# Antibody replacements against a Pseudomonas DUF1934 domain-containing protein

A surface that mixes oily and charged side chains poses a double problem: a binder must cover the former without stranding the latter away from water or an opposite charge. The site examined here, on a DUF1934 domain-containing protein from Pseudomonas, spreads such a mixture across strands and loops. All structures and binding outcomes below are computed predictions, and none comes from an assay.

Target: MRAHEACDGLKDKKTFIATKNGSPLFETDLITVDNQSTYIIIEGSYRLGFREGQSIRLVIDRSTPDGEQTFVPNQRLREVFYLSMAGKHYAKAGTFNSTLDNINLKYRLNFKLTFNTHAEDIEVDLVIP

Starting antibody Fv: VH: EVQLVESGGGLMRPGGSLKLSCAASGFTFSKYDMSWVRQTPEKRLEWVAYINRDSDLIYYADTEKGRFTISRDNAKNTLYLQLSSLKIEDTAMYYCVRSNNTPIGSYYWGQGTSVTVSS VL: DIKMTQSPSSMYASLGERVTFTCKASQDVYDYLSWFQQRPGKSPKTLIYRADKLEDGVPSRFSGSGSGQDYSLTISSLEYEDMGVYFCLQFFLRPYTFGGGTKLELK

Numbering is sequential along each chain. Antibody residues are marked VH or VL, and unmarked residues are the target's. Each step modifies the working design, the best so far, and its replacements are kept only if the variant ranks higher.

## Step 1: VL R50E and F92H

VL Arg50 in CDR-L2 forms a salt bridge with Glu43 while lying near Arg57, and VL Phe92 in CDR-L3 rests against Leu83. The variant ranks far lower. Neither new residue holds a contact, and the antibody shifts, losing CDR-H3 contacts with Thr32 and Leu48. Glutamate may be repelled by Glu43, and histidine probably suits leucine less well.

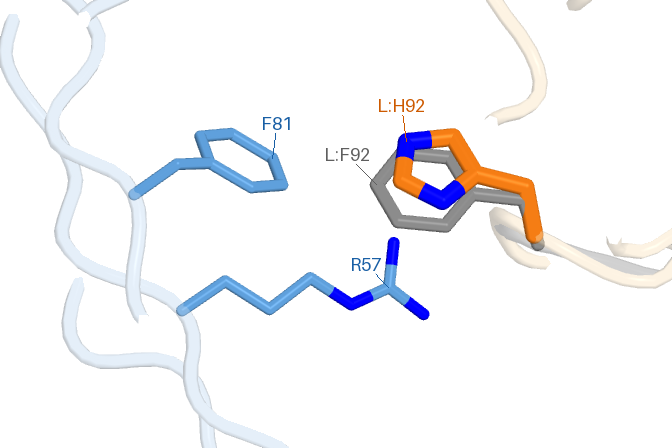
VL F92H near target Arg57 and Phe81, with the old binder overlaid on the new pose (old side chain gray, new orange, target blue). Only one of the repeated predictions is pictured each time, with dashes for its possible hydrogen bonds; the text goes by what most predictions agree on, which may be fewer bonds.

## Step 2: VH Y50M, T102Y and P103H

VH Tyr50 in CDR-H2 touches Phe50, while VH Thr102 and Pro103 in CDR-H3 meet Thr32 and Leu48. The replacements are predicted to be very harmful. No reliable binding mode emerges, so lost aromatic packing and a bulkier CDR-H3 remain only possible causes.

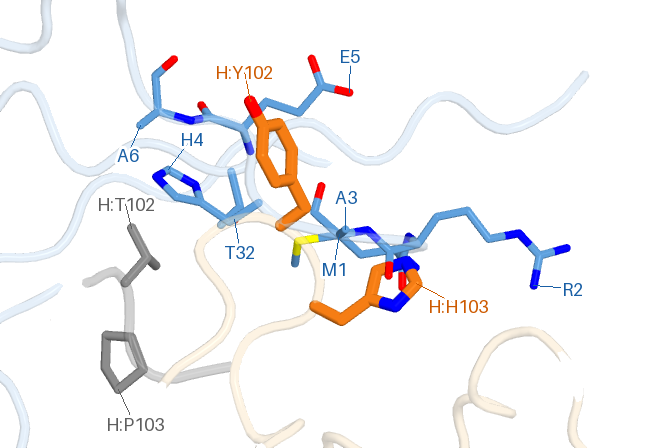
VH T102Y and P103H overlaid on the earlier pose, with target Met1 to Ala6 and Thr32.

## Step 3: VH K31R, VL L93R and Y96L

VH Lys31 in CDR-H1 has no lasting contact; in CDR-L3, VL Leu93 touches Met85 and VL Tyr96 touches Gly49. This combination ranks lower. VH Arg31 stays unengaged and VL Arg93 retains Met85, but VL Leu96 loses Gly49, perhaps through shorter reach. The antibody moves, with CDR-H3 gaining Leu30 but giving up contacts with Thr32 and Leu48.

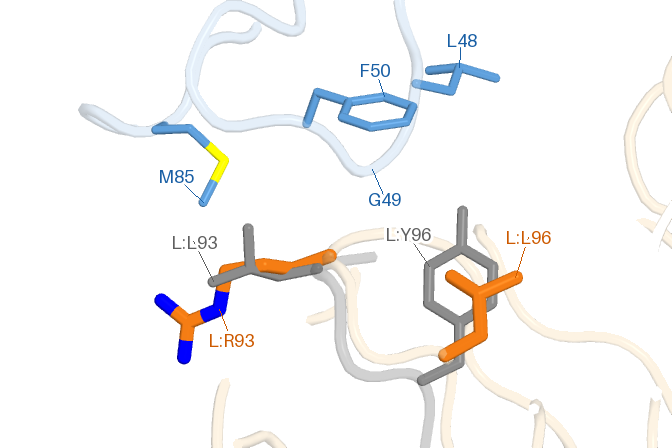
VL L93R and Y96L with target Leu48, Gly49, Phe50 and Met85.

## Step 4: VH L57Y and N100H

VH Leu57 in CDR-H2 lies against both Arg47 and Phe50, whereas VH Asn100 in CDR-H3 has no stable partner. The pair is predicted to impair binding. VH Tyr57 hydrogen-bonds to Arg47 but leaves Phe50, possibly a poor trade of nonpolar packing for a polar bond. VH His100 adds no contact.

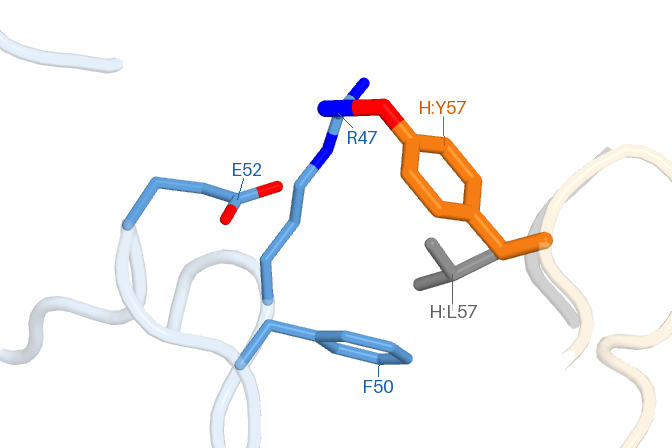
VH L57Y with target Arg47, Phe50 and Glu52.

## Step 5: VH I58L, VL R50V and R94L

VH Ile58 grazes Phe50, and VL Arg50 pairs with Glu43. VL Arg94 in CDR-L3 lies against Gly49 and Phe50, with a backbone hydrogen bond to Gly49. The rank is essentially unchanged, so the set is dropped. Both leucines preserve their predecessors' contacts, while VL Val50 merely brushes Arg57. New VH contacts with Leu30, Thr32 and Glu43 in an altered pose may offset the missing salt bridge.

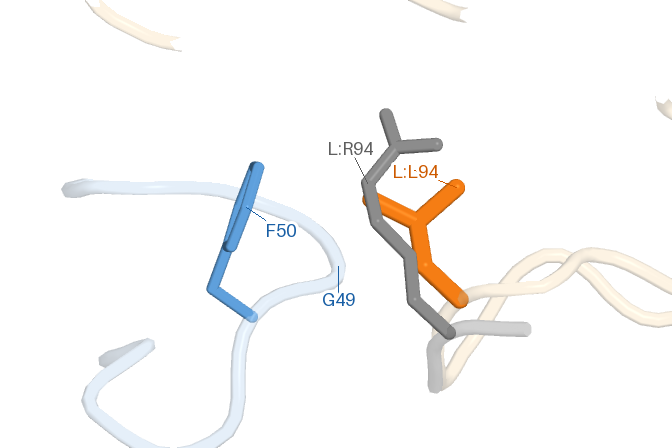
VL R94L with target Gly49 and Phe50.

## Step 6: VL Y30F and R94F

VL Tyr30 in CDR-L1 covers Leu83 and Lys88, and VL Arg94 sits against Gly49 and Phe50. The variant ranks higher and becomes the working design. Both phenylalanines keep the earlier contacts, including the backbone bond. Shedding a hydroxyl and a charge may make these surfaces easier to bury, although neither replacement can be credited alone.

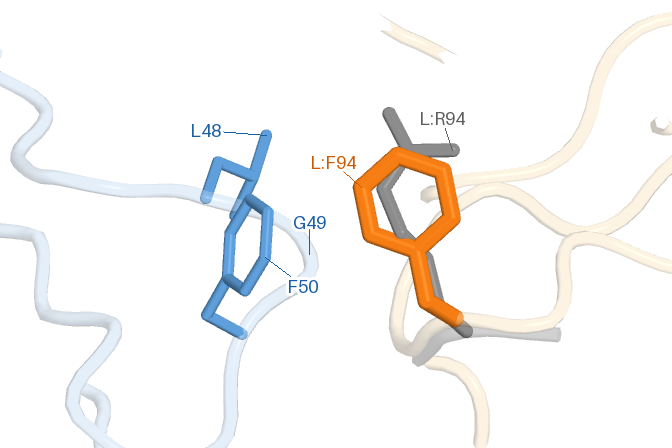
VL R94F with target Leu48, Gly49 and Phe50.

## Step 7: VL F92V, L93V and F94M

These consecutive CDR-L3 residues touch Leu83, then Arg51 and Met85, then Gly49 and Phe50. Predicted binding falls sharply. VL Met94 keeps its contacts, but both valines abandon their partners for Gly49, where VL Val92 forms a backbone bond. The antibody resettles with new contacts to Asp34, Glu43 and the Leu48 backbone, while VH Pro103 leaves Leu48. Valine is probably too short to reach Leu83 and Met85.

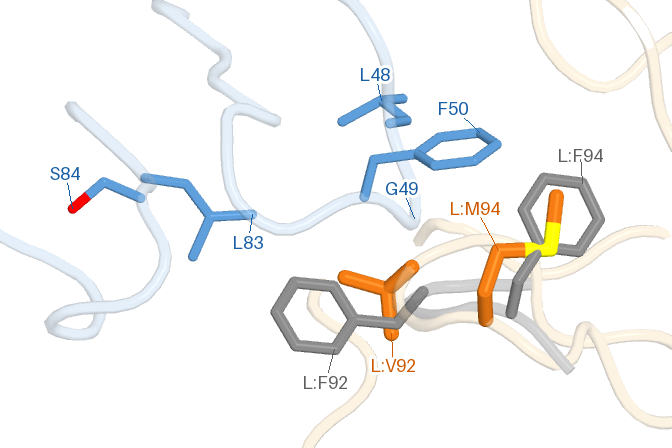
VL F94M and F92V with target Leu48, Gly49, Phe50, Leu83 and Ser84.

## Step 8: VH R53K and N100D

VH Arg53 in CDR-H2 forms a salt bridge with Asp29, and VH Asn100 is unengaged. The replacements are predicted to be harmful. Neither new residue finds a partner, although VL Phe92 gains a backbone bond to Gly49. Lysine keeps the charge but may lack the reach and forked geometry with which arginine grips a carboxylate.

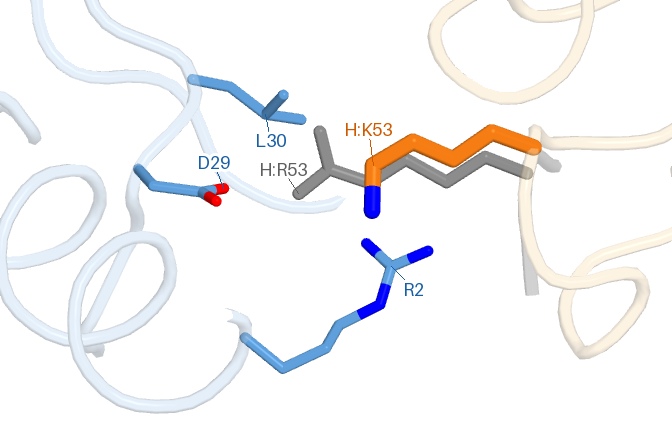
VH R53K with target Arg2, Asp29 and Leu30.

## Step 9: VH N100S, VL F91Y and F94L

Of these three residues, only VL Phe94 steadily touches the target, at Gly49 and Phe50. The design ranks lower. VL Leu94 preserves those contacts and the other two gain none. As the antibody shifts, VL Phe92 bonds to the Gly49 backbone and VH Pro103 leaves Leu48. The contacts do not single out a cause.

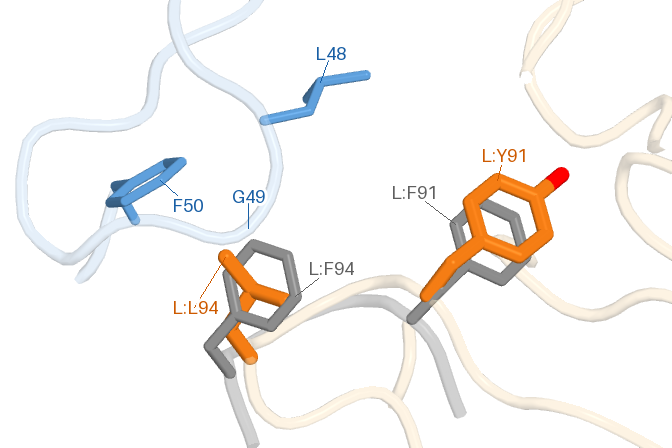
VL F94L and F91Y with target Leu48, Gly49 and Phe50.

## Step 10: VH R53I, Y59Q and VL F30Y

VH Arg53 pairs with Asp29, VH Tyr59 in CDR-H2 meets Phe50, and VL Phe30 covers Leu83 and Lys88. The set is predicted to impair binding severely. The complex cannot be modelled with confidence. VL Tyr30 was accommodated in the starting design, so suspicion falls mainly on removing a salt bridge and an aromatic contact from VH.

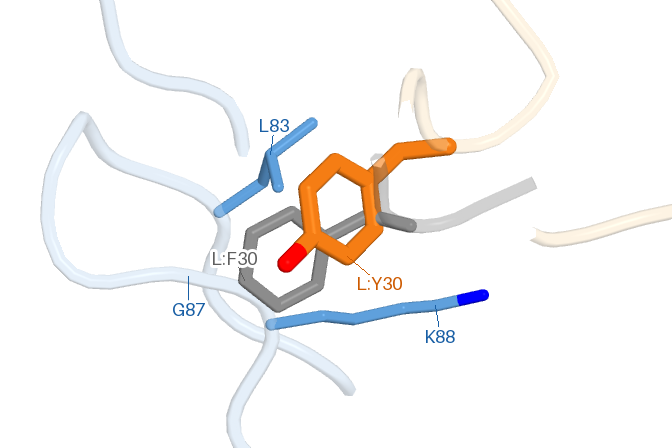
VL F30Y with target Leu83, Gly87 and Lys88.

## Step 11: VH D56E, P103K and VL V29I

VH Pro103 touches Ser45 and Leu48, while VH Asp56 in CDR-H2 and VL Val29 in CDR-L1 have no persistent contacts. The combination is predicted to improve binding and becomes the working design. None of the new residues holds the target. The antibody repositions, with VH Ile104 gaining Leu30 and VL Tyr32 losing its hydrogen bond to Glu43. The benefit may come from loop shape, but the contacts do not explain it.

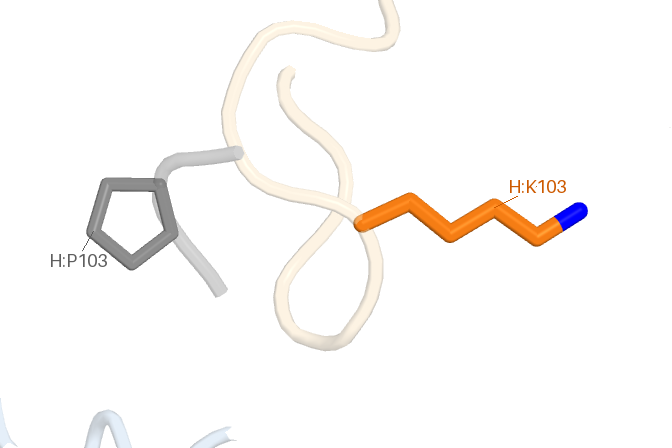
VH P103K, with the old binder overlaid on the new pose and no target residue near enough to draw.

## Step 12: VH R53Q, L57G and VL F92Y

VH Arg53 engages Asp29, VH Leu57 spans Arg47 and Phe50, and VL Phe92 meets Leu83. A lower rank results. Both VH positions lose their partners, as expected on removing a charge and a side chain. VL Tyr92 only skims Gly49 and Leu83 to Met85, perhaps because its hydroxyl fits poorly there.

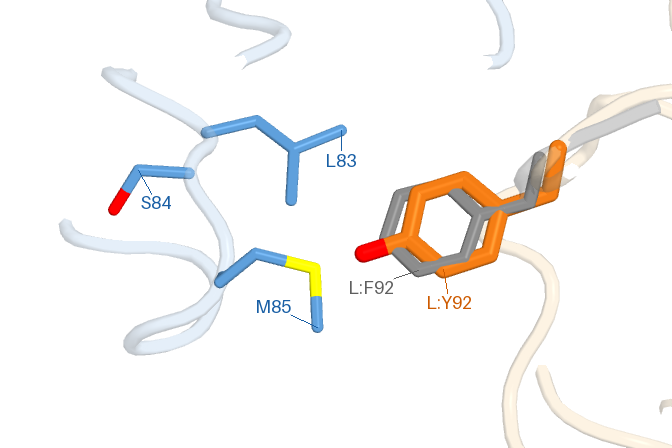
VL F92Y with target Leu83, Ser84 and Met85.

## Step 13: VH T102I, VL F30I and Y32F

VH Thr102 grazes Thr32, and VL Phe30 covers Leu83 and Lys88. VL Tyr32 in CDR-L1 touches Leu48 and Leu83 and now hydrogen-bonds to Ser55. These changes are predicted to be harmful. VH Ile102 still grazes Thr32, but VL Ile30 loses Lys88 and VL Phe32 cannot bond to Ser55. Those losses apparently outweigh a new salt bridge between VL Asp31 and Arg57.

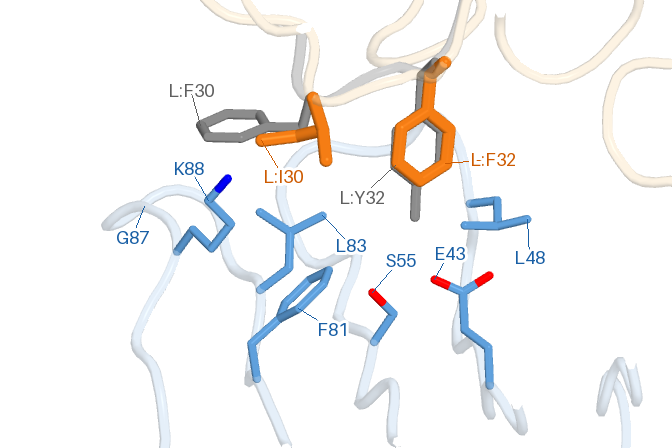
VL Y32F and F30I with target residues including Leu48, Ser55, Leu83 and Lys88.

## Step 14: VL F30L and L93I

VL Phe30 reaches Leu83 and Lys88, and VL Leu93 reaches Arg51 and Met85. The variant ranks far lower. VL Leu30 retains only Leu83 and VL Ile93 only Met85. Both remain hydrophobic, suggesting that shape matters for reaching the long lysine and arginine side chains.

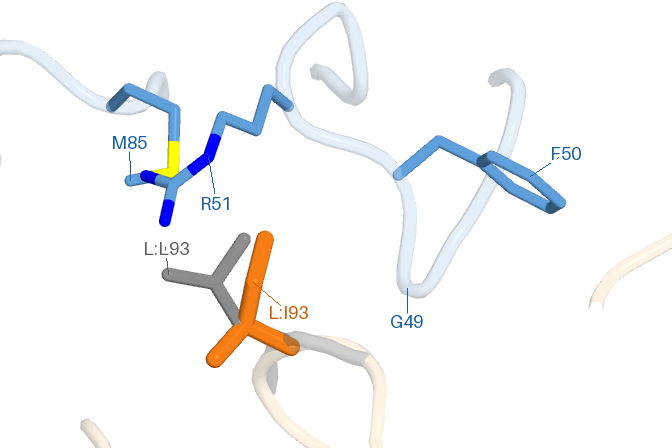
VL L93I with target Gly49, Phe50, Arg51 and Met85.

## Step 15: VL L93K and Y96K

VL Leu93 contacts Arg51 and Met85, and VL Tyr96 lies against Gly49. The two lysines are predicted to impair binding. VL Lys93 keeps Met85, which VL Phe92 now also touches, but loses Arg51, possibly through charge repulsion. VL Lys96 loses Gly49, whose exposed backbone probably suits a flat ring.

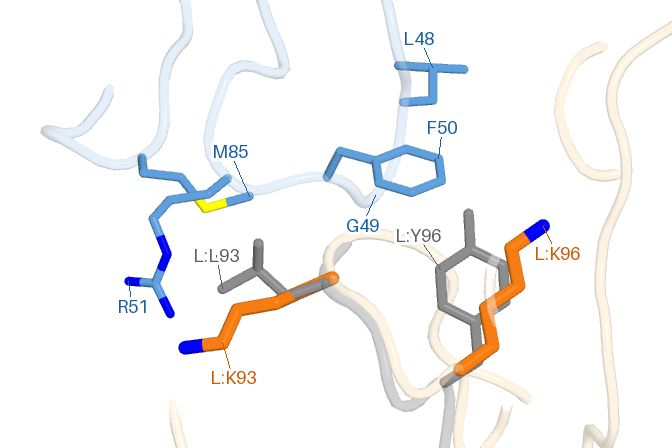
VL L93K and Y96K with target Leu48 to Arg51 and Met85.

## Step 16: VH I58L and Y59F

VH Ile58 brushes Phe50, and VH Tyr59 sits firmly against it. The pair is predicted to be harmless but brings no gain and is dropped. Both contacts persist, suggesting that the ring at VH 59 matters more than its hydroxyl.

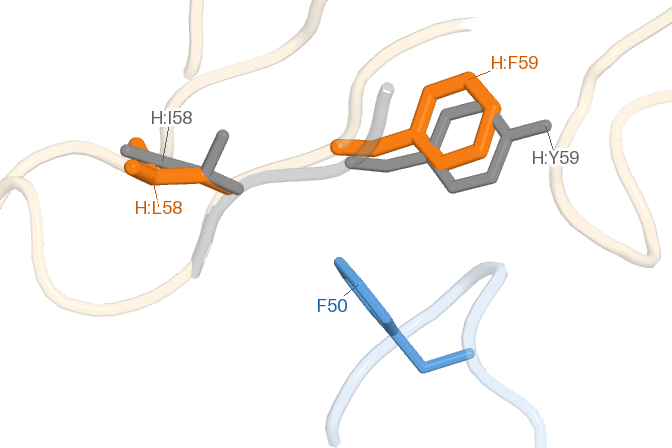
VH I58L and Y59F with target Phe50.

## What the predictions favor

The best design carries VH D56E and P103K with VL V29I, Y30F and R94F. It ranks far higher than the start and has a confidently modelled interface.

Final antibody Fv: VH: EVQLVESGGGLMRPGGSLKLSCAASGFTFSKYDMSWVRQTPEKRLEWVAYINRDSELIYYADTEKGRFTISRDNAKNTLYLQLSSLKIEDTAMYYCVRSNNTKIGSYYWGQGTSVTVSS VL: DIKMTQSPSSMYASLGERVTFTCKASQDIFDYLSWFQQRPGKSPKTLIYRADKLEDGVPSRFSGSGSGQDYSLTISSLEYEDMGVYFCLQFFLFPYTFGGGTKLELK

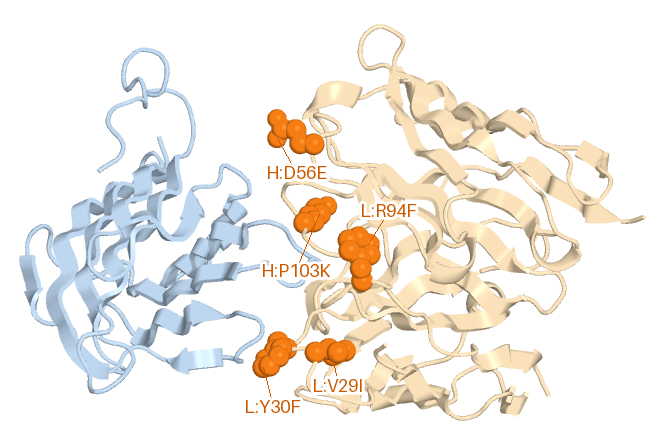
The final complex, with the target pale blue, the binder pale orange and side chains that differ from the start as orange spheres.

The predictions favor surrounding two target patches with large hydrophobic side chains. The Arg47 to Phe50 loop takes aromatic rings at VH 50, VH 59, VL 94 and VL 96, leucine at VH 57, and a backbone bond from VL 94 to Gly49. The patch around Leu83, Met85 and Lys88 suits phenylalanine at VL 30 and VL 92 and leucine at VL 93. VL Tyr32 links the patches and bonds to Ser55, while VH Ile104 covers Leu30 and Thr32.

Among the charged contacts, arginine at VH 53 is favored opposite Asp29. VL Arg50 and Lys53 pair with Glu43 and Asp34, although the Glu43 bridge appears replaceable. Because every variant combines replacements, these preferences are inferences. They argue against an acid facing Glu43, positive charge at VL 93, smaller side chains at VL 30, 92 or 96, and any loss of packing around target Phe50.